The binder covers a largely acidic surface, built from loops and strands, on a bacterial dihydrolipoyllysine-residue acetyltransferase, a component of the pyruvate dehydrogenase complex. Every structure and outcome here is computed, and nothing has been measured at the bench.

Target sequence: MKVEVLLPQWGMGMSEGTITSWLKKVGDRVQEDEPLAEIEAEKATQELESPAAGTLAEILVEEGQETKVRTVIAIIETD

Starting antibody Fv: VH: DVQLQESGPGLVKPSQSLSLTCTVTGYSIIDGDKWNWIRQFPGNKLEWMGYISYSGSTSYNPSLKSRISITRDTSKNQFFLQLNSVTTEDTATYYCAILQGRFNYWGQGTLVTVSA VL: DIVLTQSPTIMSVSPGEKVTLTCSASSSISTYGLYWYQQKPGSSPKVWIYSTSKLASGVPARFSGSGSGTSYSLTISSMEAEDAASYFCLQRSSRPYTFGGGTKLELK

Backbone model:
């Protein structure tokens, strides 16, 4: 089962965020709420947490690229 | 700025249901995060009750699983706690909260007393 | 459930003293899920330290956090009057999320 990881909108003025680092690699086992990436937006850096337990199957957005909120940035394979 | 505010009756009779609303301003509850209910008993012990995620999925503390329901109304940007079959042991201050790193916001809390 | 034990329950310290508060877990938890909250009477808890060692916004640099596995601590390098409060640890690396019983830190 595939779960999409979205770049959330953490503030009213946030339209984009930049992934400054991925904290996990494709193939890594992850737990729900485990940090996957650091995201920089104008006001702060915040860790993006996994929405589900599983394996990080795909990374769709590379470090350093500005990405619109609600874009699918990774895939978690559950079950 | 994100703000959370609890509301609901402060007094509930035993065996009835406790119903609370969390109203969220400054952030849309469908744009991310997990939207938690936490309670603090007399004597200050804290208990995580459960959450509803931005996708609508729920997770509950097993100690409450047959009694608890967390729902939402996305058009009002609100989420709700229902706790069934309350006893005096459910008397506590109830908080709604976000628990994501430094983006960590709690309501002011609402005291609910369960008394005959 | 992972049980978090905080000791001591009450700690009285003089201004300028180094303070170490501990949080012990009944089984190993991941460092990303260990949080500390400060609570003063009449207020809701405030996140103080997250992911074991990261300071929340506005937290003075005299605070630090450390730990791994089952043993975690919050340290104040030099106690100040404003630091008197109750401190709770939280783990959110495993469901259900659980809080420690708290340590009340008092100024002598």
């Amino acid at each position: 089962m595939k779960v999409e990881v979205l770049l959330p909108q953490w503030g009213m003025g946030m339209s984009e965020g930049t992934i400054t680092s991925w904290l996990k690699k494709v193939g890594d086992r992850v737990q729900e709420d485990e940090p996957l990436a650091e995201i920089e937006a104008e006001k702060a850096t915040q860790e993006l947490e996994s929405p589900a337990a599983g394996t990080l199957a795909e990374i769709l957005v590379e470090e350093g690229q500005e990405t619109k909120v609600r874009t699918v940035i990774a895939i978690i394979e559950t079950d | 700025d994100v703000q959370l505010q609890e509301s609901g009756p402060g007094l509930v009779k035993p065996s009835q249901s406790l119903s609370l609303t969390c109203t969220v301003t400054g952030y849309s509850i469908i744009d991310g995060d997990k939207w938690n209910w936490i309670r603090q008993f007399p004597g200050n012990k804290l208990e995580w009750m459960g959450y509803i995620s931005y996708s609508g999925s729920t997770s509950y503390n097993p100690s409450l699983k047959s009694r608890i329901s967390i729902t939402r109304d996305t058009s009002k940007n609100q989420f709700f706690l229902q706790l069934n079959s309350v006893t005096t042991e459910d008397t506590a201050t109830y908080y709604c909260a976000i628990l994501q790193g430094r983006f960590n916001y709690w309501g002011q809390g609402t005291l609910v007393t369960v008394s005959a | 459930d992972i049980v978090l034990t905080q000791s001591p329950t009450i700690m009285s310290v003089s201004p300028g003293e180094k303070v170490t508060l501990t949080c012990s877990a009944s089984s190993s938890i991941s460092t990303y899920g260990l949080y500390w909250y400060q609570q003063k009477p009449g207020s809701s808890p405030k996140v103080w330290i997250y992911s074991t060692s990261k300071l929340a916004s506005g937290v003075p640099a005299r605070f630090s956090g450390s730990g791994s596995g089952t043993s975690y601590s919050l340290t104040i390098s030099s106690m100040e009057a404003e630091d008197a409060a109750s401190y709770f640890c939280l783990q959110r690396s495993s469901r259900p999320y659980t809080f420690g019983g708290g340590t009340k830190l008092e100024l002598k």

H: and L: mark the antibody's heavy and light chains, each numbered sequentially, and unprefixed residues belong to the target. The acidic patch includes Glu32, Asp33, Glu34, Glu38, Glu47 and Glu49, while a separate loop presents Gln9 and Trp10. Each candidate is built on and compared with the current lead, initially the starting design.

## Candidate 1

The swaps are H:Gly32Ile, L:Tyr32Arg and L:Tyr97Leu. The glycine grazes Pro8, L:Tyr32 rests on Asp33, Glu34 and Pro35, and L:Tyr97 hydrogen-bonds to Asp33. The result is a large predicted loss, with no reliable binding pose. Removing a packing ring and a hydrogen-bond donor may outweigh any benefit from added positive charge.

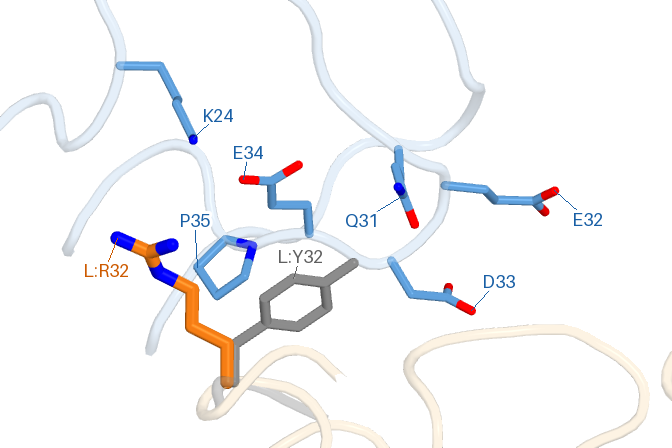
L:Tyr32Arg laid onto the earlier pose near Asp33, Glu34 and Pro35, with the old side chain gray, the new one orange and target residues blue. The close-ups each come from a single predicted structure, whose polar contacts are dashed; the discussion ignores those that don't recur across predictions.

## Candidate 2

Here H:Tyr27Phe joins L:Ser51Phe and L:Tyr97Trp. H:Tyr27 lies against Gln9 and Trp10 and hydrogen-bonds to the Gln9 backbone, L:Ser51 brushes Glu47, and L:Tyr97 bonds to Asp33. The candidate is predicted to bind worse. Its pose is uncertain, so lost hydroxyls and added bulk are only possible explanations.

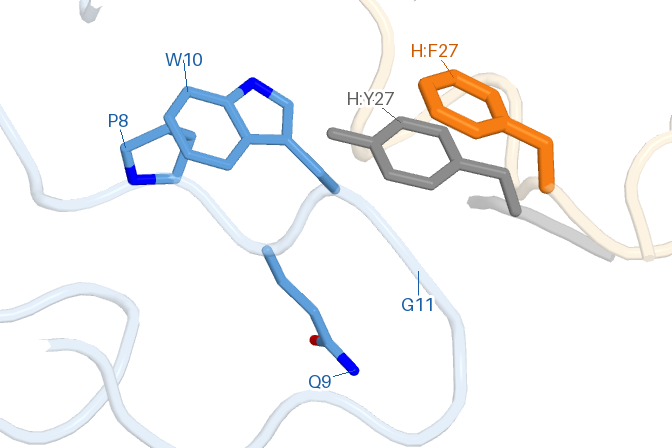
H:Tyr27Phe beside Pro8, Gln9, Trp10 and Gly11.

## Candidate 3

H:Tyr54Phe and H:Gly101Lys alter peripheral contacts: the tyrosine skims Glu4, Leu6 and Pro51, and the glycine skims Glu49. The pair is predicted to be strongly deleterious, and no trustworthy pose emerges. Such faint contacts explain little, though the loop may need glycine's small size or flexibility.

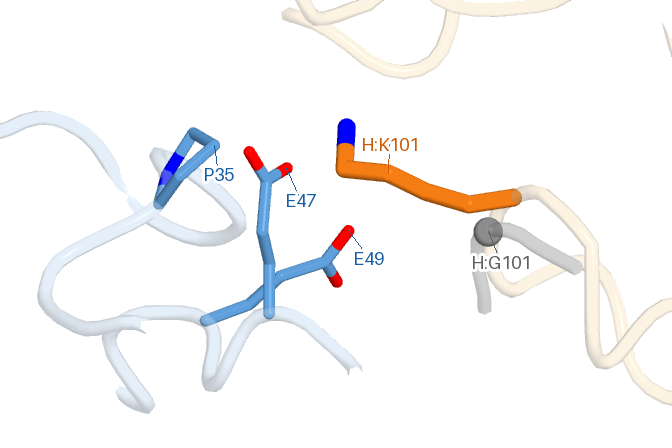
H:Gly101Lys with Pro35, Glu47 and Glu49.

## Candidate 4

This candidate combines H:Tyr27Ser, H:Lys34Ser and H:Gln100Trp. The tyrosine covers Gln9 and Trp10, the lysine forms salt bridges with Glu32 and Asp33, and the glutamine touches Glu49 and hydrogen-bonds to the Glu47 backbone. The set is predicted to weaken binding sharply. No dependable pose remains, perhaps because three separate footholds change at once.

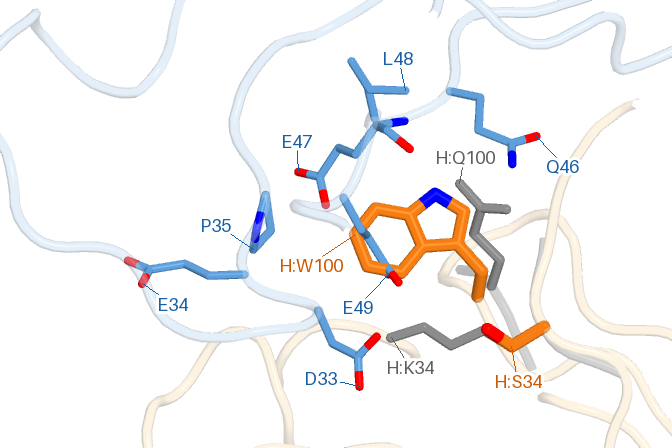
H:Gln100Trp and H:Lys34Ser laid onto the earlier pose near Asp33, Glu47 and Glu49.

## Candidate 5

Next come H:Asp33Tyr, H:Gln100Arg and H:Gly101Ser. H:Asp33 just reaches Trp10, H:Gln100 contacts Glu47 and Glu49, and H:Gly101 grazes Glu49. Together they are predicted to be very harmful. Without a credible pose the cause stays open, although this is another loss involving replacement of H:Gly101.

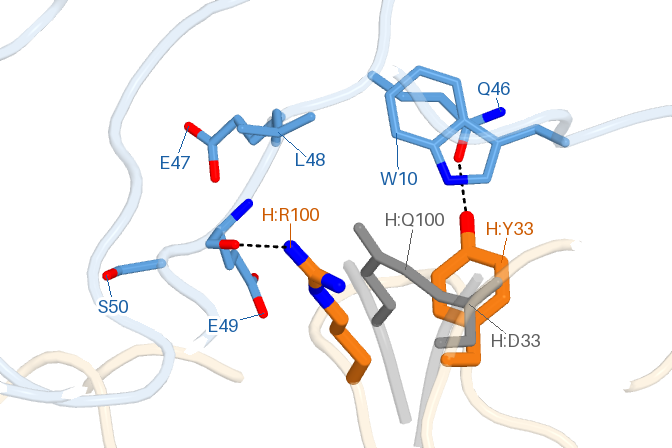
H:Gln100Arg and H:Asp33Tyr near Trp10, Gln46, Glu47 and Glu49.

## Candidate 6

H:Gln100Arg returns, now with L:Ser51Ala. The glutamine holds the Glu47 backbone and leans on Glu49, while the serine only brushes Glu47. This pairing gives a predicted gain and becomes the current lead.

H:Arg100 keeps the glutamine's contacts, reaches Trp10 and hydrogen-bonds to Gln46. L:Ala51 makes no lasting contact, and H:Tyr27 loses its bond to Gln9. Arginine's length and hydrogen-bond donors plausibly suit this acidic surface, but neither swap is tested alone. The previous loss probably came from the arginine's companions.

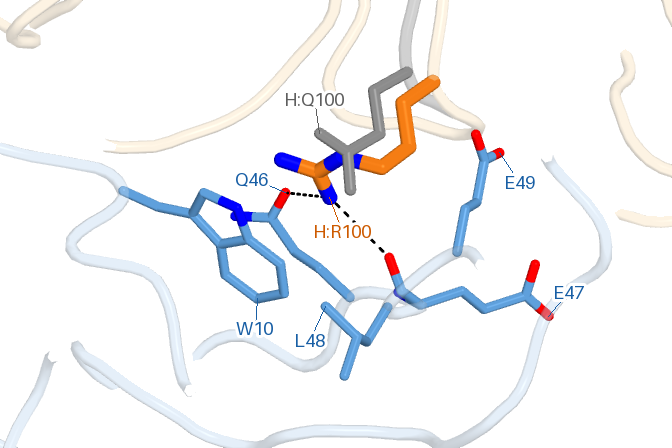
H:Gln100Arg among Trp10, Gln46, Glu47 and Glu49.

## Candidate 7

The swaps are H:Tyr27Phe, H:Lys34Arg and L:Arg95Thr. In the current lead, the tyrosine rests on Trp10, the lysine pairs with Glu32 and Asp33, and the arginine also pairs with Glu32. A large predicted loss follows, with no convincing pose. Both salt-bridge partners of Glu32 change, which may disturb its hold even though H:Arg34 stays positive.

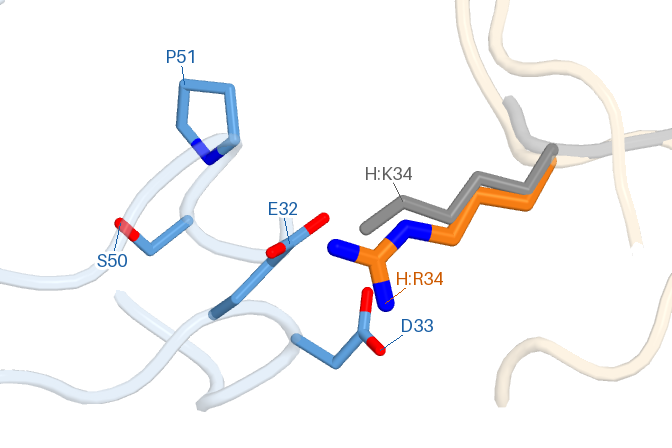
H:Lys34Arg laid onto the earlier pose near Glu32 and Asp33.

## Candidate 8

L:Ser30Glu alone replaces a serine that has no persistent target contact. It is predicted to be neutral and is not kept. The glutamate only grazes Gln31, apparently too lightly to matter.

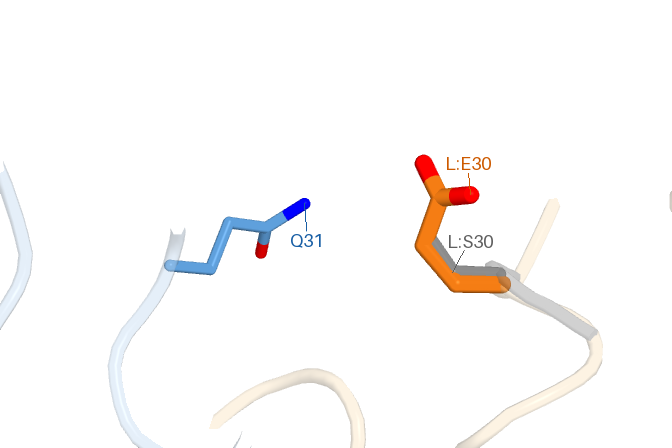
L:Ser30Glu beside Gln31.

## Candidate 9

L:Ser30Glu is now combined with L:Tyr32Phe and the reversion L:Ala51Ser. Of the old residues, only the tyrosine steadily touches the target, at Glu34 and Pro35. The trio is predicted to strengthen binding, and all three swaps enter the current lead.

L:Phe32 spreads across Gln31, Asp33, Glu34 and Pro35, while L:Glu30 packs against and hydrogen-bonds to Gln31. L:Ser51 has no stable contact. Dropping the hydroxyl may let the ring settle more closely. Since the glutamate was neutral alone, the gain likely needs at least one of its companions.

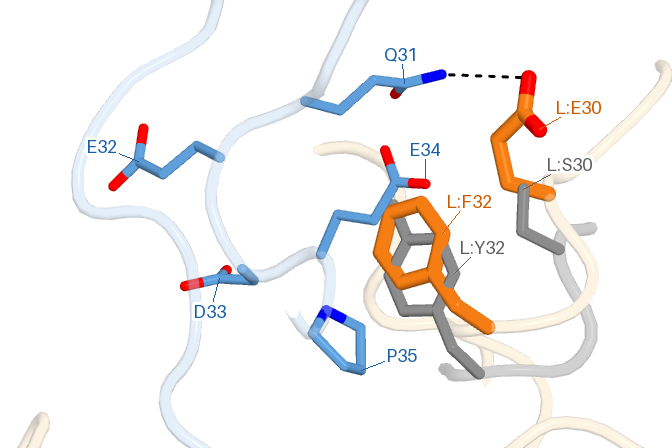
L:Tyr32Phe and L:Ser30Glu along the loop from Gln31 to Pro35.

## Candidate 10

H:Lys34His and H:Arg100Asn replace the lysine bridging Glu32 and Asp33 and the arginine touching Trp10, Glu47 and Glu49. The candidate is predicted to bind much worse, and its pose is unresolved. Both replacements are shorter and largely uncharged, probably a poor match for these carboxylates.

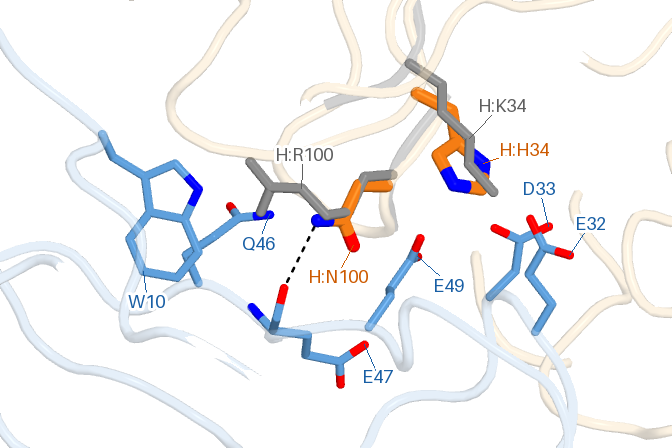
H:Arg100Asn and H:Lys34His near Trp10, Glu32, Asp33, Glu47 and Glu49.

## Candidate 11

The single swap L:Arg92Lys changes a residue that rests on Asp33 and forms salt bridges with both Asp33 and Glu49. It is predicted to be severely deleterious. Lysine retains only the Glu49 bridge. Charge alone seems insufficient: arginine's broad guanidinium group can span two carboxylates that lysine's compact tip apparently cannot.

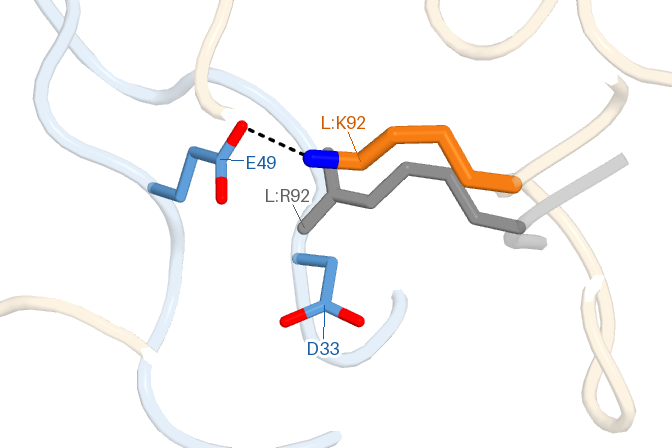
L:Arg92Lys with Asp33 and Glu49.

## Candidate 12

This set comprises H:Asp31Glu, H:Tyr51Ile and H:Arg100Lys. The aspartate touches Gln9 and pairs with Arg70, the tyrosine hydrogen-bonds to Glu32, and the arginine contacts Trp10, Glu49 and the Glu47 backbone. The outcome is a predicted loss.

H:Glu31 keeps Arg70 but leaves Gln9, and H:Ile51 loses Glu32. H:Lys100 touches Glu49 and bonds to Gln46, but gives up Trp10 and Glu47. Elsewhere, H:Ile30 gains Gln9 and Trp10, and H:Arg102 pairs with Glu38, seemingly without making up the difference.

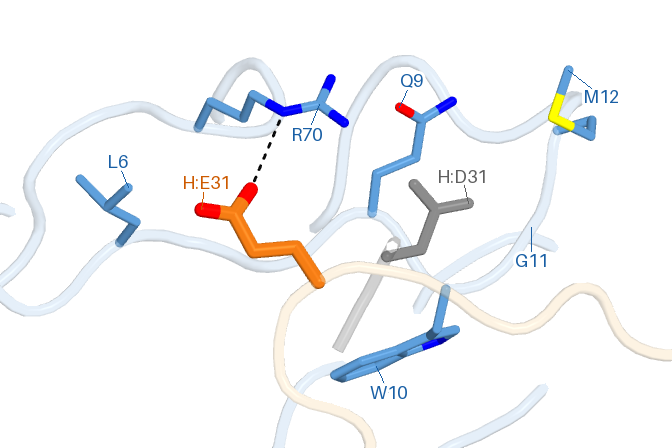
H:Asp31Glu near Gln9, Trp10 and Arg70.

## Candidate 13

L:Phe32Ile by itself removes the ring lying across Gln31, Asp33, Glu34 and Pro35. This is predicted to weaken binding greatly, leaving no reliable pose. Isoleucine is also hydrophobic, so the site probably needs a flat, broad side chain.

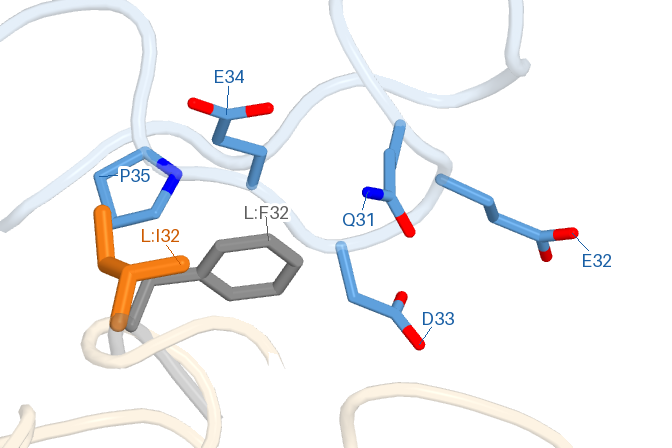
L:Phe32Ile laid onto the earlier pose beside the loop from Gln31 to Pro35.

## Candidate 14

H:Phe103Trp and L:Phe32Trp accompany L:Arg92Met. H:Phe103 rests on Gln46, L:Phe32 covers the loop from Gln31 to Pro35, and L:Arg92 bridges Asp33 and Glu49. The combination is predicted to be highly harmful.

H:Trp103 adds Trp10, and L:Trp32 keeps the same partners, but L:Met92 merely brushes Asp33. H:Tyr27 regains its Gln9 bond as H:Asp31 stops packing there. The missing salt bridges are the likeliest cause, echoing the lysine swap at this position.

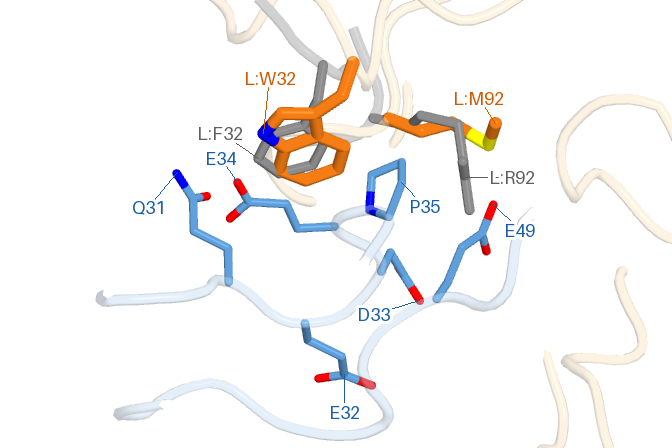
L:Phe32Trp and L:Arg92Met near Asp33, Glu34, Pro35 and Glu49.

## Candidate 15

The swaps are H:Tyr51Gly, H:Arg102Asp and H:Phe103Asn. The tyrosine hydrogen-bonds to Glu32, the arginine bonds to the Thr45 backbone, and the phenylalanine leans on Gln46. The set is predicted to be harmless but no improvement, so the current lead stays.

H:Gly51 and H:Asp102 lose steady contact, while H:Asn103 both touches and hydrogen-bonds to Gln46. H:Arg100 also bonds to Gln46, and L:Arg95 gains a salt bridge to Asp33. These additions may offset the losses.

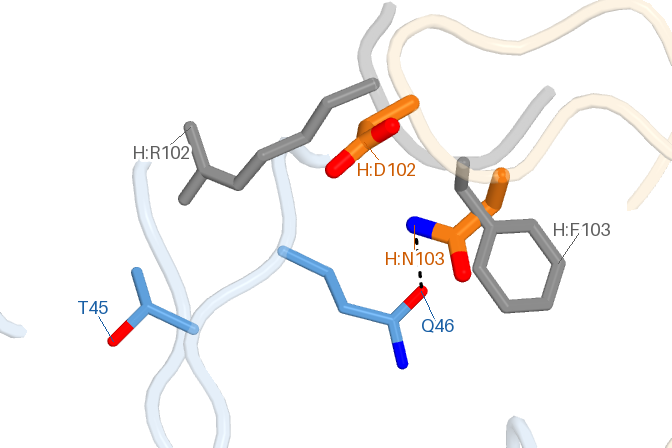
H:Phe103Asn and H:Arg102Asp beside Thr45 and Gln46.

## Candidate 16

L:Pro96Thr changes a residue with no lasting target contact, between L:Arg95 and L:Tyr97. It brings a large predicted gain and becomes the current lead.

The threonine makes no steady contact either. However, H:Tyr27 now reaches Gly11, H:Lys34 packs against Asp33, and the H:Phe103 backbone hydrogen-bonds to Gln46. The effect looks indirect: releasing proline's backbone constraint may let the binding loops settle differently.

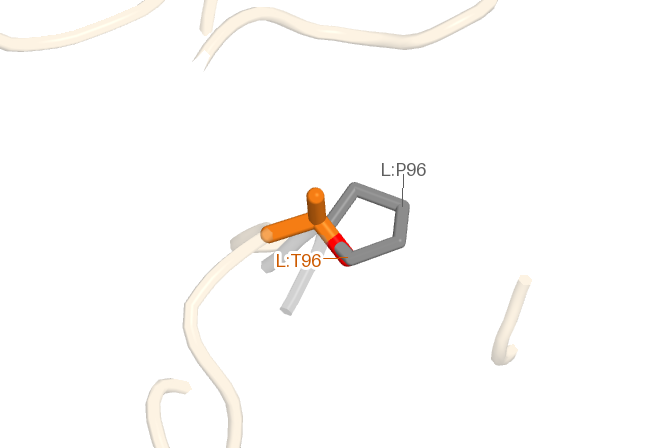
L:Pro96Thr, with no target residue close enough to be drawn.

## The resulting design

Candidate 16 is the best overall, carrying H:Gln100Arg, L:Ser30Glu, L:Tyr32Phe and L:Pro96Thr. It is predicted to bind far better than the starting design, with a confidently modelled interface.

Final sequence: VH: DVQLQESGPGLVKPSQSLSLTCTVTGYSIIDGDKWNWIRQFPGNKLEWMGYISYSGSTSYNPSLKSRISITRDTSKNQFFLQLNSVTTEDTATYYCAILRGRFNYWGQGTLVTVSA VL: DIVLTQSPTIMSVSPGEKVTLTCSASSSIETFGLYWYQQKPGSSPKVWIYSTSKLASGVPARFSGSGSGTSYSLTISSMEAEDAASYFCLQRSSRTYTFGGGTKLELK

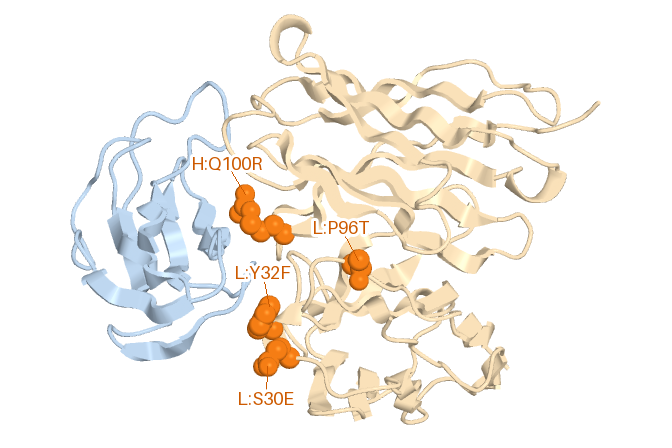
The whole final complex, with the target pale blue, the binder pale orange and side chains that differ from the start as orange spheres.

## What this target wants

The predictions favor positive and hydrogen-bonding side chains placed precisely over the acidic patch. The clearest case is L:Arg92, spanning Asp33 and Glu49. H:Lys34 and L:Arg95 hold Glu32, H:Lys34 and L:Tyr97 engage Asp33, and L:Lys54 pairs with Glu47. Arginine is also favored at H:100, reaching Trp10, Glu49 and the Glu47 backbone, though it was never tested alone.

Flat rings supply the packing: L:Phe32 on the loop from Gln31 to Pro35, and H:Tyr27 on Gln9, Trp10 and Gly11. Nearby, acidic H:Asp31 meets Arg70. Behind the contacts, threonine is favored over proline at L:96, while H:51, H:102 and H:103 appear more tolerant, at least when changed together.

The predictions argue against replacing L:Arg92, even with lysine, and against trading the L:32 ring for a branched aliphatic chain. Replacing H:Tyr27, H:Lys34, H:Gly101 or L:Tyr97 also looks risky, although that evidence comes only from combined swaps.